Fitting a helical minibinder to a bacterial lysozyme

The site on this bacterial lysozyme posed a problem of mixed chemistry. Its helices exposed nonpolar side chains among arginines and acidic residues, so a binder had to cover greasy surface while accommodating charges that prefer water. All structures and effects described here came from predicting the complex and rating its interface, with nothing measured.

The target sequence was: MNTRTIPQGALDLIKSYESLELEAYLCPANVWTIGYGHTGKDVKRGMVISNEAAEELFALDIARFTQGVLRLLKVPVTDNQLGALVSLAFNIGLGAFRESTLLLRLNEGRYEDVPEQFVRWNKGRNAYGALIVLRGLMRRRTAEVDLWLAE

The 92-residue binder started as: MKKISEKELEKELNKAFKFYRKMKKKGKKDARKAFRKYIYYLFEVLDGDEKSYKEFKKYAKKQLKKTKDPEFKKMIKYFVKKMDKIFKKINK

Computed backbone of the complex, before any changes:
């Protein structure tokens, strides 16, 4: 079993861009959400959790996304690079990450193409379901690129 | 007032990455720091923070006086030029 973890700097980055919500809410995609963006069958209307429970869910989700990213990688990455990839996958979903040009280029050994591919993930849905560019996502993507470029 | 398009902003971010990519290994630490400061202040300026523009210019001036690395100097000059242009657009 691969127990590789991501660095604290990556965890801090992800938390800085995920709001902490202790009461379940519907995200713009109509998915029940709680904690640091946690979703799943366990999240229902009216659910309330403690700060400690939110941290536990976050740690479990990070482990799940880290394993998911590692299973998709065919080339080596540094711990900081892994953290950047996990941060992206945490935000866009493992499915979108699996199908991304970013992952394709990276698995071809084209590490130098990766920063531009992060920045392409800059759209989210508004209240009406329309896909629009969000400058906040561009800001997050550049923070992830900074982590990717760290030594 | 005329805004910077999303496509233009994406292009500028990618150009900033290309300057960093061109740095030799011994200059990469300073280049990463400058890149981080440029990006941070760029977004603050886009949000209307005039103080951030002045802070970036101060940082950049200090770095231009201090550095002996011509590629790092070229990168800082590019960042200043672009920050000046963006600031001018949003304060027109």
């Amino acid at each position: 079993m691969n127990t590789r973890t991501i660095p604290q700097g990556a965890l801090d980055l992800i938390k800085s861009y995920e709001s902490l919500e202790l009461e379940a809410y519907l995200c713009p995609a109509n998915v029940w959400t709680i904690g640091y963006g946690h979703t799943g069958k366990d999240v229902k209307r009216g659910m309330v959790i403690s700060n400690e429970a939110a941290e536990e869910l976050f740690a479990l989700d990070i482990a799940r996304f880290t394993q998911g990213v590692l299973r998709l990688l065919k080339v080596p990455v540094t711990d900081n690079q892994l953290g950047a990839l996990v941060s992206l996958a945490f935000n866009i979903g493992l499915g979108a990450f699996r199908e991304s040009t970013l992952l394709l280029r990276l698995n071809e050994g084209r590490y130098e193409d990766v920063p531009e591919q992060f920045v392409r993930w800059n759209k989210g849905r508004n209240a009406y379901g329309a896909l629009i560019v969000l400058r906040g996502l561009m800001r997050r993507r550049t923070a992830e690129v900074d982590l990717w470029l760290a030594e | 007032m005329k805004k910077i398009s999303e496509k233009e902003l994406e292009k500028e971010l990618n150009k900033a990455f290309k300057f960093y990519r061109k740095m030799k290994k011994k200059g990469k630490k300073d280049a990463r720091k400058a890149f981080r400061k440029y990006i941070y202040y760029l977004f603050e300026v886009l949000d209307g923070d005039e103080k951030s523009y002045k802070e970036f210019k101060k940082y950049a001036k200090k770095q231009l006086k201090k550095t002996k690395d011509p590629e790092f100097k070229k990168m800082i000059k590019y960042f200043v030029k672009k920050m000046d242009k963006i600031f001018k657009k949003i304060n027109k």

The binder's first helix lay across the target's Val119, Met138, Thr142 and Val145, while its second formed salt bridges with the target's Arg139 and Asp146. Throughout, residues numbered above 100 belong to the target. Each variant was made from, and compared with, the best design so far, called the incumbent.

The first variant changed Phe35 to Leu in the second helix, and predicted binding was greatly improved. The phenylalanine had made no consistent contact, whereas leucine rested against the target's Leu149. The smaller side chain may have fitted that space more easily. This variant became the incumbent.

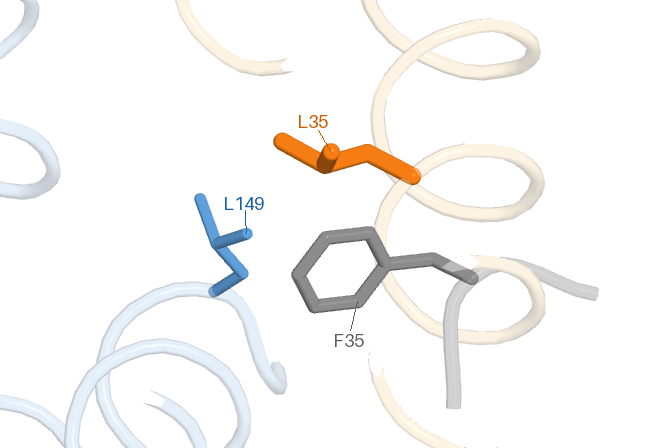
Phe35 to Leu, with the old side chain in gray, the new one in orange and the target's Leu149 in blue. The close-ups each come from a single predicted structure, whose polar contacts are dashed; a bond that most other predictions lack is treated as absent in the text.

Tyr20 to Ile, in the first helix, was predicted to weaken binding severely. Tyrosine had also leaned on Leu149, and with isoleucine the binder could not be placed reliably. A short, branched side chain perhaps lacked the ring's reach.

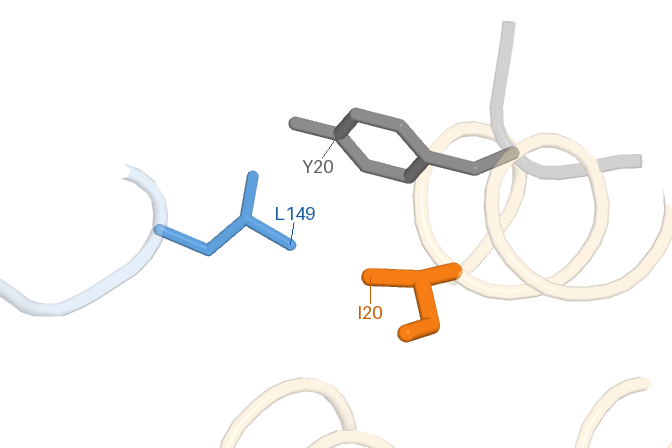
Tyr20 to Ile, beside the target's Leu149.

When Leu13 was changed to Phe in the same helix, predicted affinity fell sharply. Leucine had sat against Thr142, but the ring met Val119 and Val145 instead. The binder's Phe17 left Glu116 and Val119 and reached Leu149, while Leu9 lost Met138, suggesting that the extra bulk displaced its neighbors.

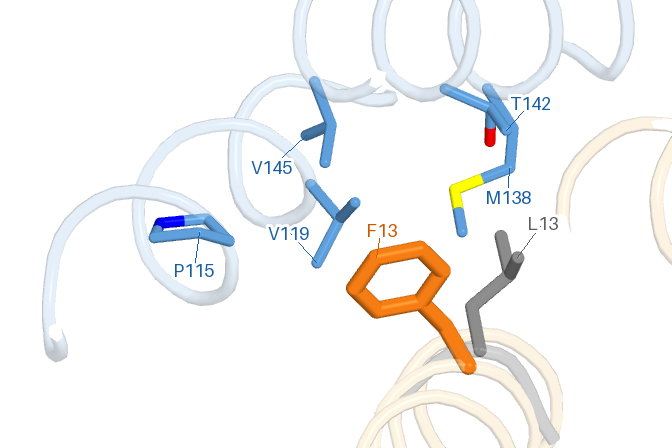
Leu13 to Phe, among the target's Val119, Met138, Thr142 and Val145.

The next variant combined Leu9 to Lys with Asn14 to Asp, both in the first helix, and was predicted to bind far more weakly. Lysine gave up leucine's packing against Arg135 and Met138. Aspartate put a negative charge near Glu116, which asparagine had only grazed, and the binder shifted on the target. Either mutation could have been responsible.

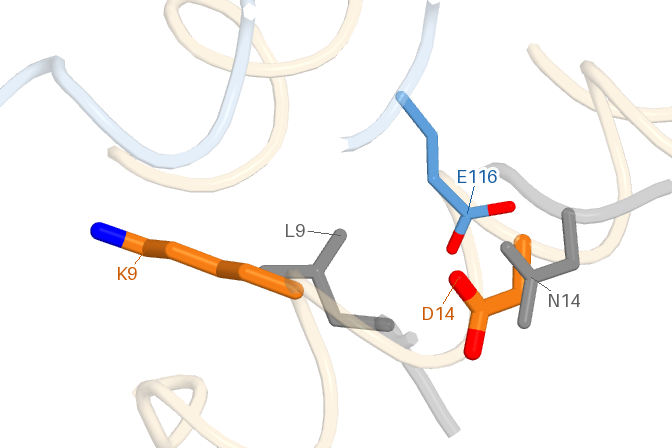
Leu9 to Lys and Asn14 to Asp, with the target's Glu116 and the old binder overlaid on the new pose.

Phe17 to Asn was predicted to be very harmful. From the first helix, the ring had covered Pro115, Glu116, Val119 and Val145, and without it no dependable arrangement of the complex emerged. A small polar amide was probably a poor cover for this mostly nonpolar patch.

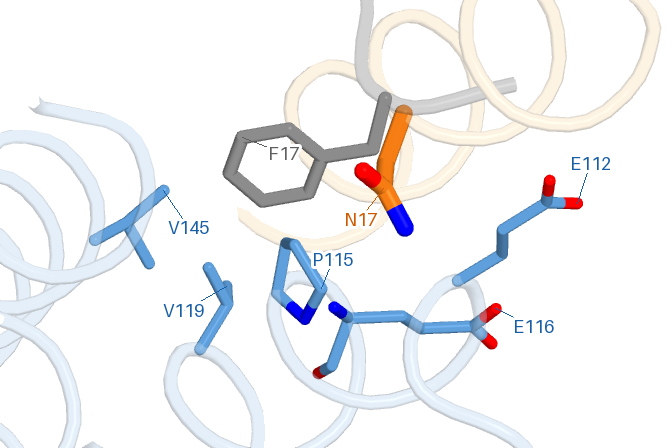
Phe17 to Asn, facing the target's Pro115, Glu116, Val119 and Val145.

Glu6 to Asp in the first helix came together with Lys82 to Tyr in the fourth, and predicted affinity rose. Aspartate preserved the contacts with Val133, Arg135 and Met138 and added a salt bridge to Arg135. Neither residue at position 82 engaged the target consistently. A better-placed carboxylate was thus a plausible explanation, although the mutations were never tested separately. Both were carried forward.

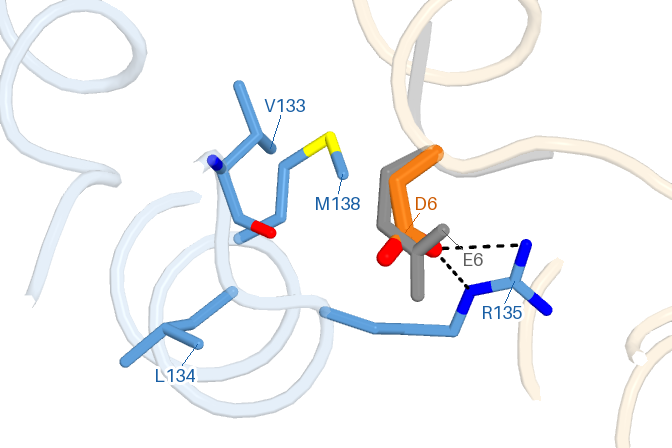
Glu6 to Asp, near the target's Val133, Leu134, Arg135 and Met138.

Changing Arg32 to Ser in the second helix left predicted binding essentially unchanged, and the incumbent stayed. Serine still touched Leu149 but lost arginine's salt bridge to Glu151. That bridge may have been worth little, as is common for ion pairs exposed to water.

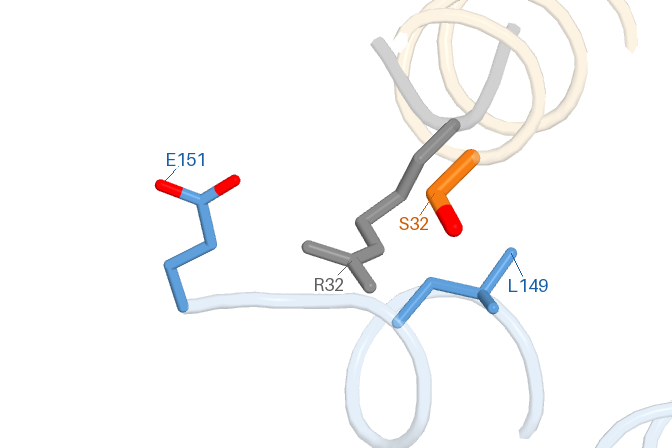
Arg32 to Ser, with the target's Leu149 and Glu151.

Leu9 to Ile was predicted to weaken binding. Both isomers lay against Arg135 and Met138, so the contacts offered no clear explanation. Isoleucine branches closer to the backbone, which may have suited this helical position less well.

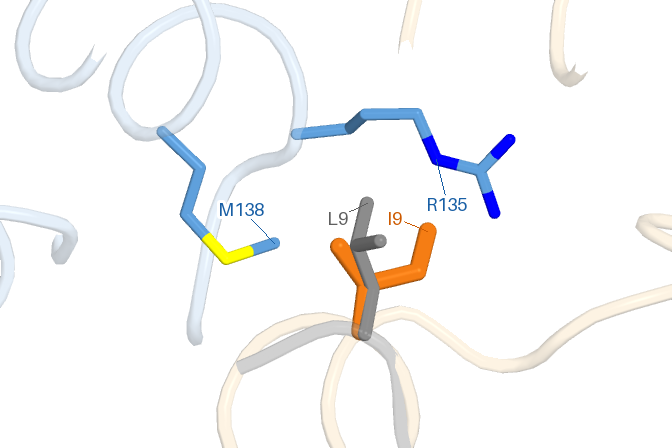
Leu9 to Ile, alongside the target's Arg135 and Met138.

With Ile4 to Pro, in the loop before the first helix, predicted binding was reduced. The backbone hydrogen bond to Arg135 survived, though elsewhere the binder's Arg21 lost Asp113 and its Ile39 lost Val145. Proline's rigidity might have altered how the binder sat, but the local contact did not reveal a cause.

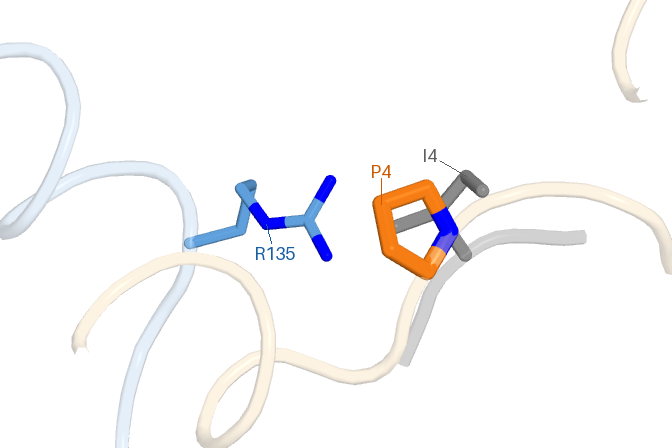
Ile4 to Pro, next to the target's Arg135.

Arg32 to Ala was predicted to be harmless, but offered no gain and was not adopted. Alanine only brushed Leu149 and could not pair with Glu151. Together with the serine variant, this suggested that the position needed neither length nor charge.

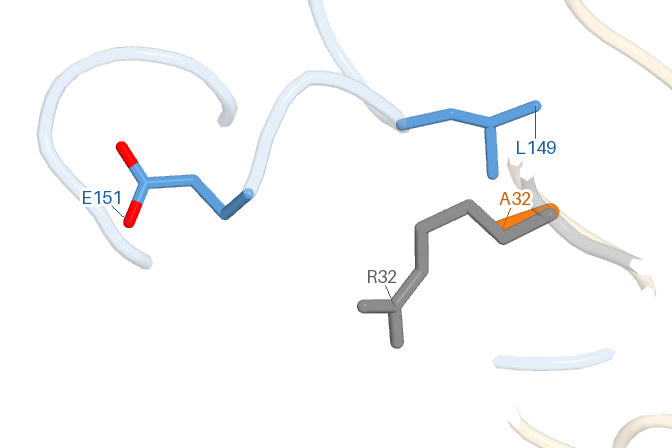
Arg32 to Ala, with the target's Leu149 and Glu151.

A variant pairing Tyr20 to Phe with Leu35 to Phe was predicted to bind more weakly. Both positions still contacted Leu149, while the binder's Arg21 and Lys28 lost their packing around Glu112. Restoring Phe35 undid the earlier favorable mutation and was the likelier cause, but a cost from removing the tyrosine hydroxyl could not be excluded.

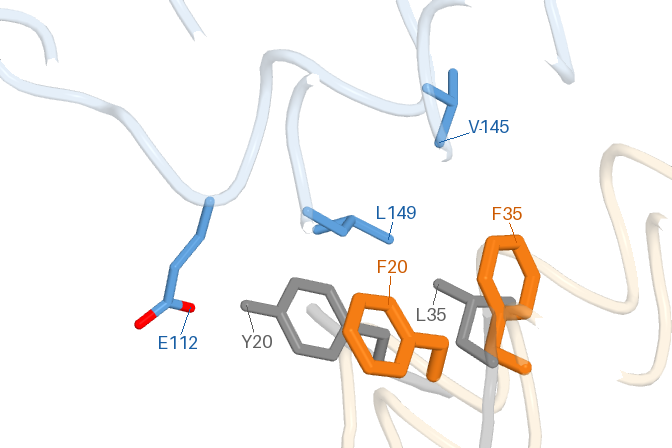
Tyr20 to Phe and Leu35 to Phe, with the target's Glu112, Val145 and Leu149.

Arg21 to Val, in the first helix, made no appreciable difference to predicted affinity. Valine stayed against Glu112 but gave up the contact with Asp113 and the salt bridge to Glu116. Either these mattered little or new contacts compensated, including a backbone hydrogen bond from the binder's Ser5 to Arg135. The incumbent kept its arginine.

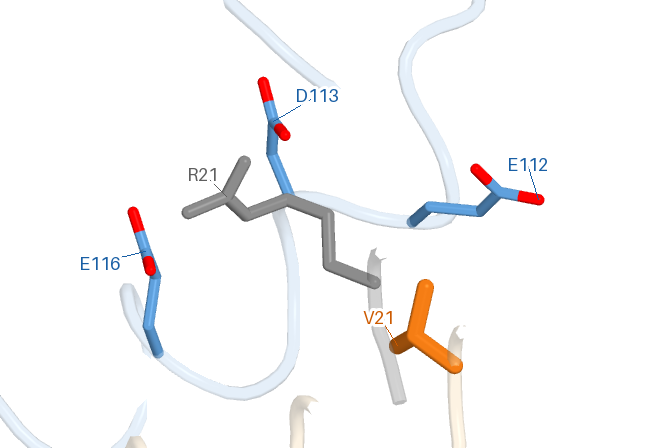
Arg21 to Val, opposite the target's Glu112, Asp113 and Glu116.

Glu10 to Leu, also in the first helix, was predicted to strengthen binding. Glutamate had formed a hydrogen bond with Asn122, whereas leucine settled against Val119 and Met138. Covering those nonpolar side chains probably outweighed the lost bond, and the Ser5 backbone bond to Arg135 appeared here too. This variant took over as the incumbent.

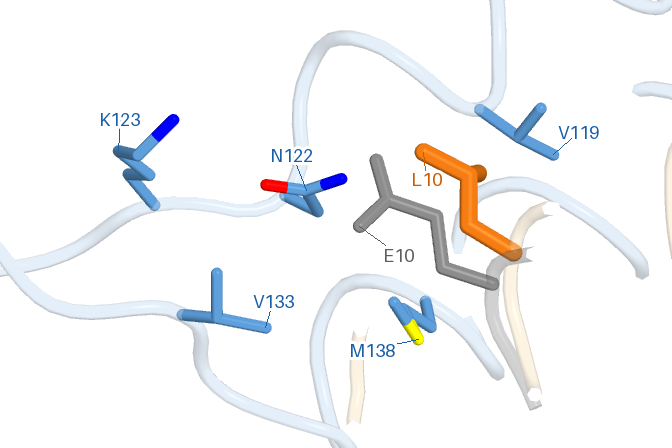
Glu10 to Leu, among the target's Val119, Asn122, Val133 and Met138.

After Ile4 was changed to Val, predicted binding stayed about the same, so isoleucine remained. The backbone hydrogen bond to Arg135 persisted, as expected of an interaction that does not use the binder's side chain. This loop position seemed to tolerate a little trimming better than the constraint of proline.

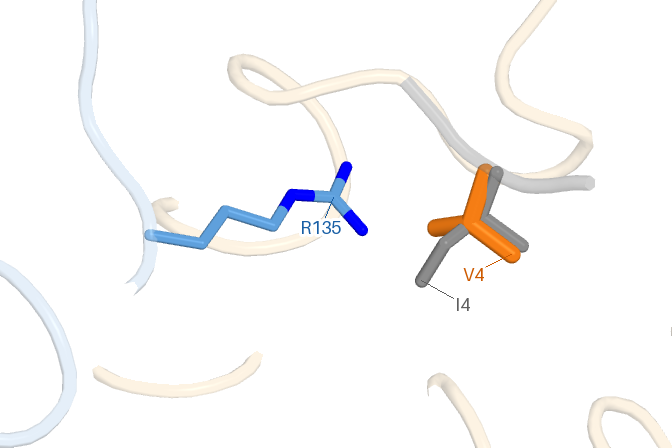
Ile4 to Val, next to the target's Arg135.

Predicted affinity fell when Leu10 was changed to Ala. Alanine no longer reached Val119 and made only glancing contact with Asn122, Val133 and Met138. This implied that leucine had contributed nonpolar bulk, beyond simply removing a charge.

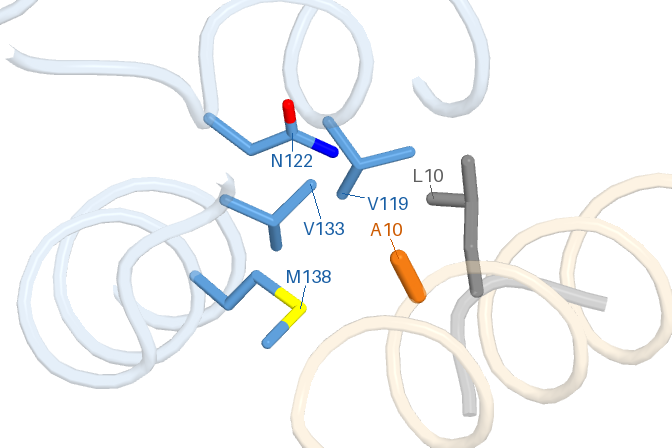
Leu10 to Ala, with the target's Val119, Asn122, Val133 and Met138.

Phe43 to Arg, in the second helix, was predicted to be harmful. The ring had lain across Met138 and Arg139. Arginine still touched Arg139 and gained a hydrogen bond to Thr142, but lost Met138. The new bond apparently could not repay the lost nonpolar packing, and neighboring positive charges may have added to the cost.

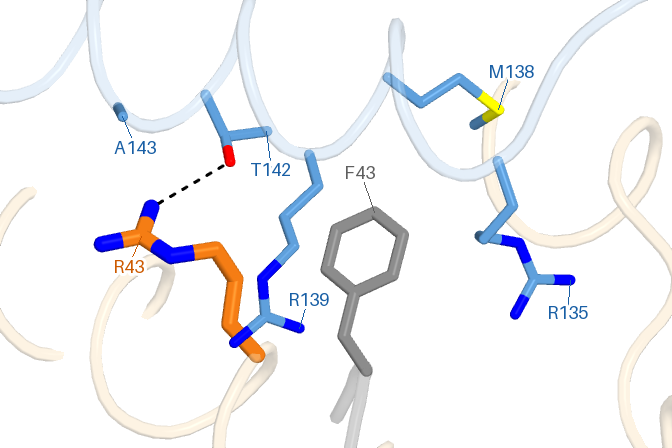
Phe43 to Arg, near the target's Met138, Arg139 and Thr142.

The best design overall carried Phe35 to Leu, Glu6 to Asp, Lys82 to Tyr and Glu10 to Leu. It was predicted to bind much more tightly than the starting design, and its interface was modelled with confidence.

Its sequence was: MKKISDKELLKELNKAFKFYRKMKKKGKKDARKALRKYIYYLFEVLDGDEKSYKEFKKYAKKQLKKTKDPEFKKMIKYFVKYMDKIFKKINK

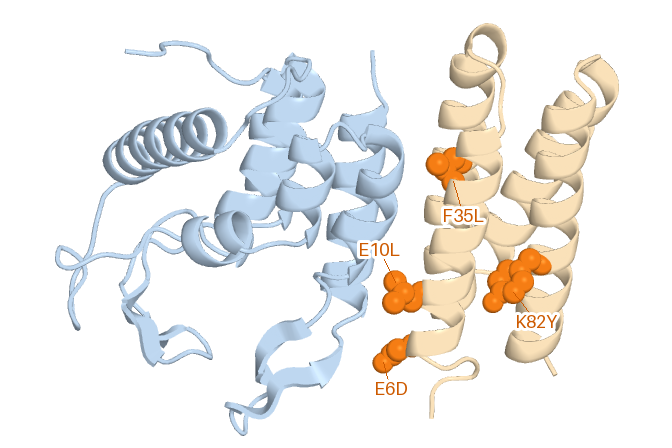
The final complex, with the target in pale blue, the binder in pale orange and the mutated side chains as orange spheres.

For this target, the predictions favored a closely fitted nonpolar face. That meant leucines at binder positions 9, 10 and 13 over Met138, Val119 and Thr142, with aromatic rings at 17 over the Pro115 patch, at 20 against Leu149 and at 43 across Met138 and Arg139. Leucine was preferred to phenylalanine at 35, although its contact with Leu149 did not persist in the final model.

Around that face, the favored design held Arg135 through Asp6 and the loop backbone, Arg139 through Glu44 and Asp47, and Asp146 through Arg32 and Arg36. Positions 36, 44 and 47 were never varied, while the arginines at 21 and 32 were individually replaceable. The predictions argued against polar or charged replacements within the nonpolar face, a ring at 13, a very small residue at 10, isoleucine at 9 or 20, and proline at 4. Even among nonpolar side chains, they favored a particular size and shape for each patch.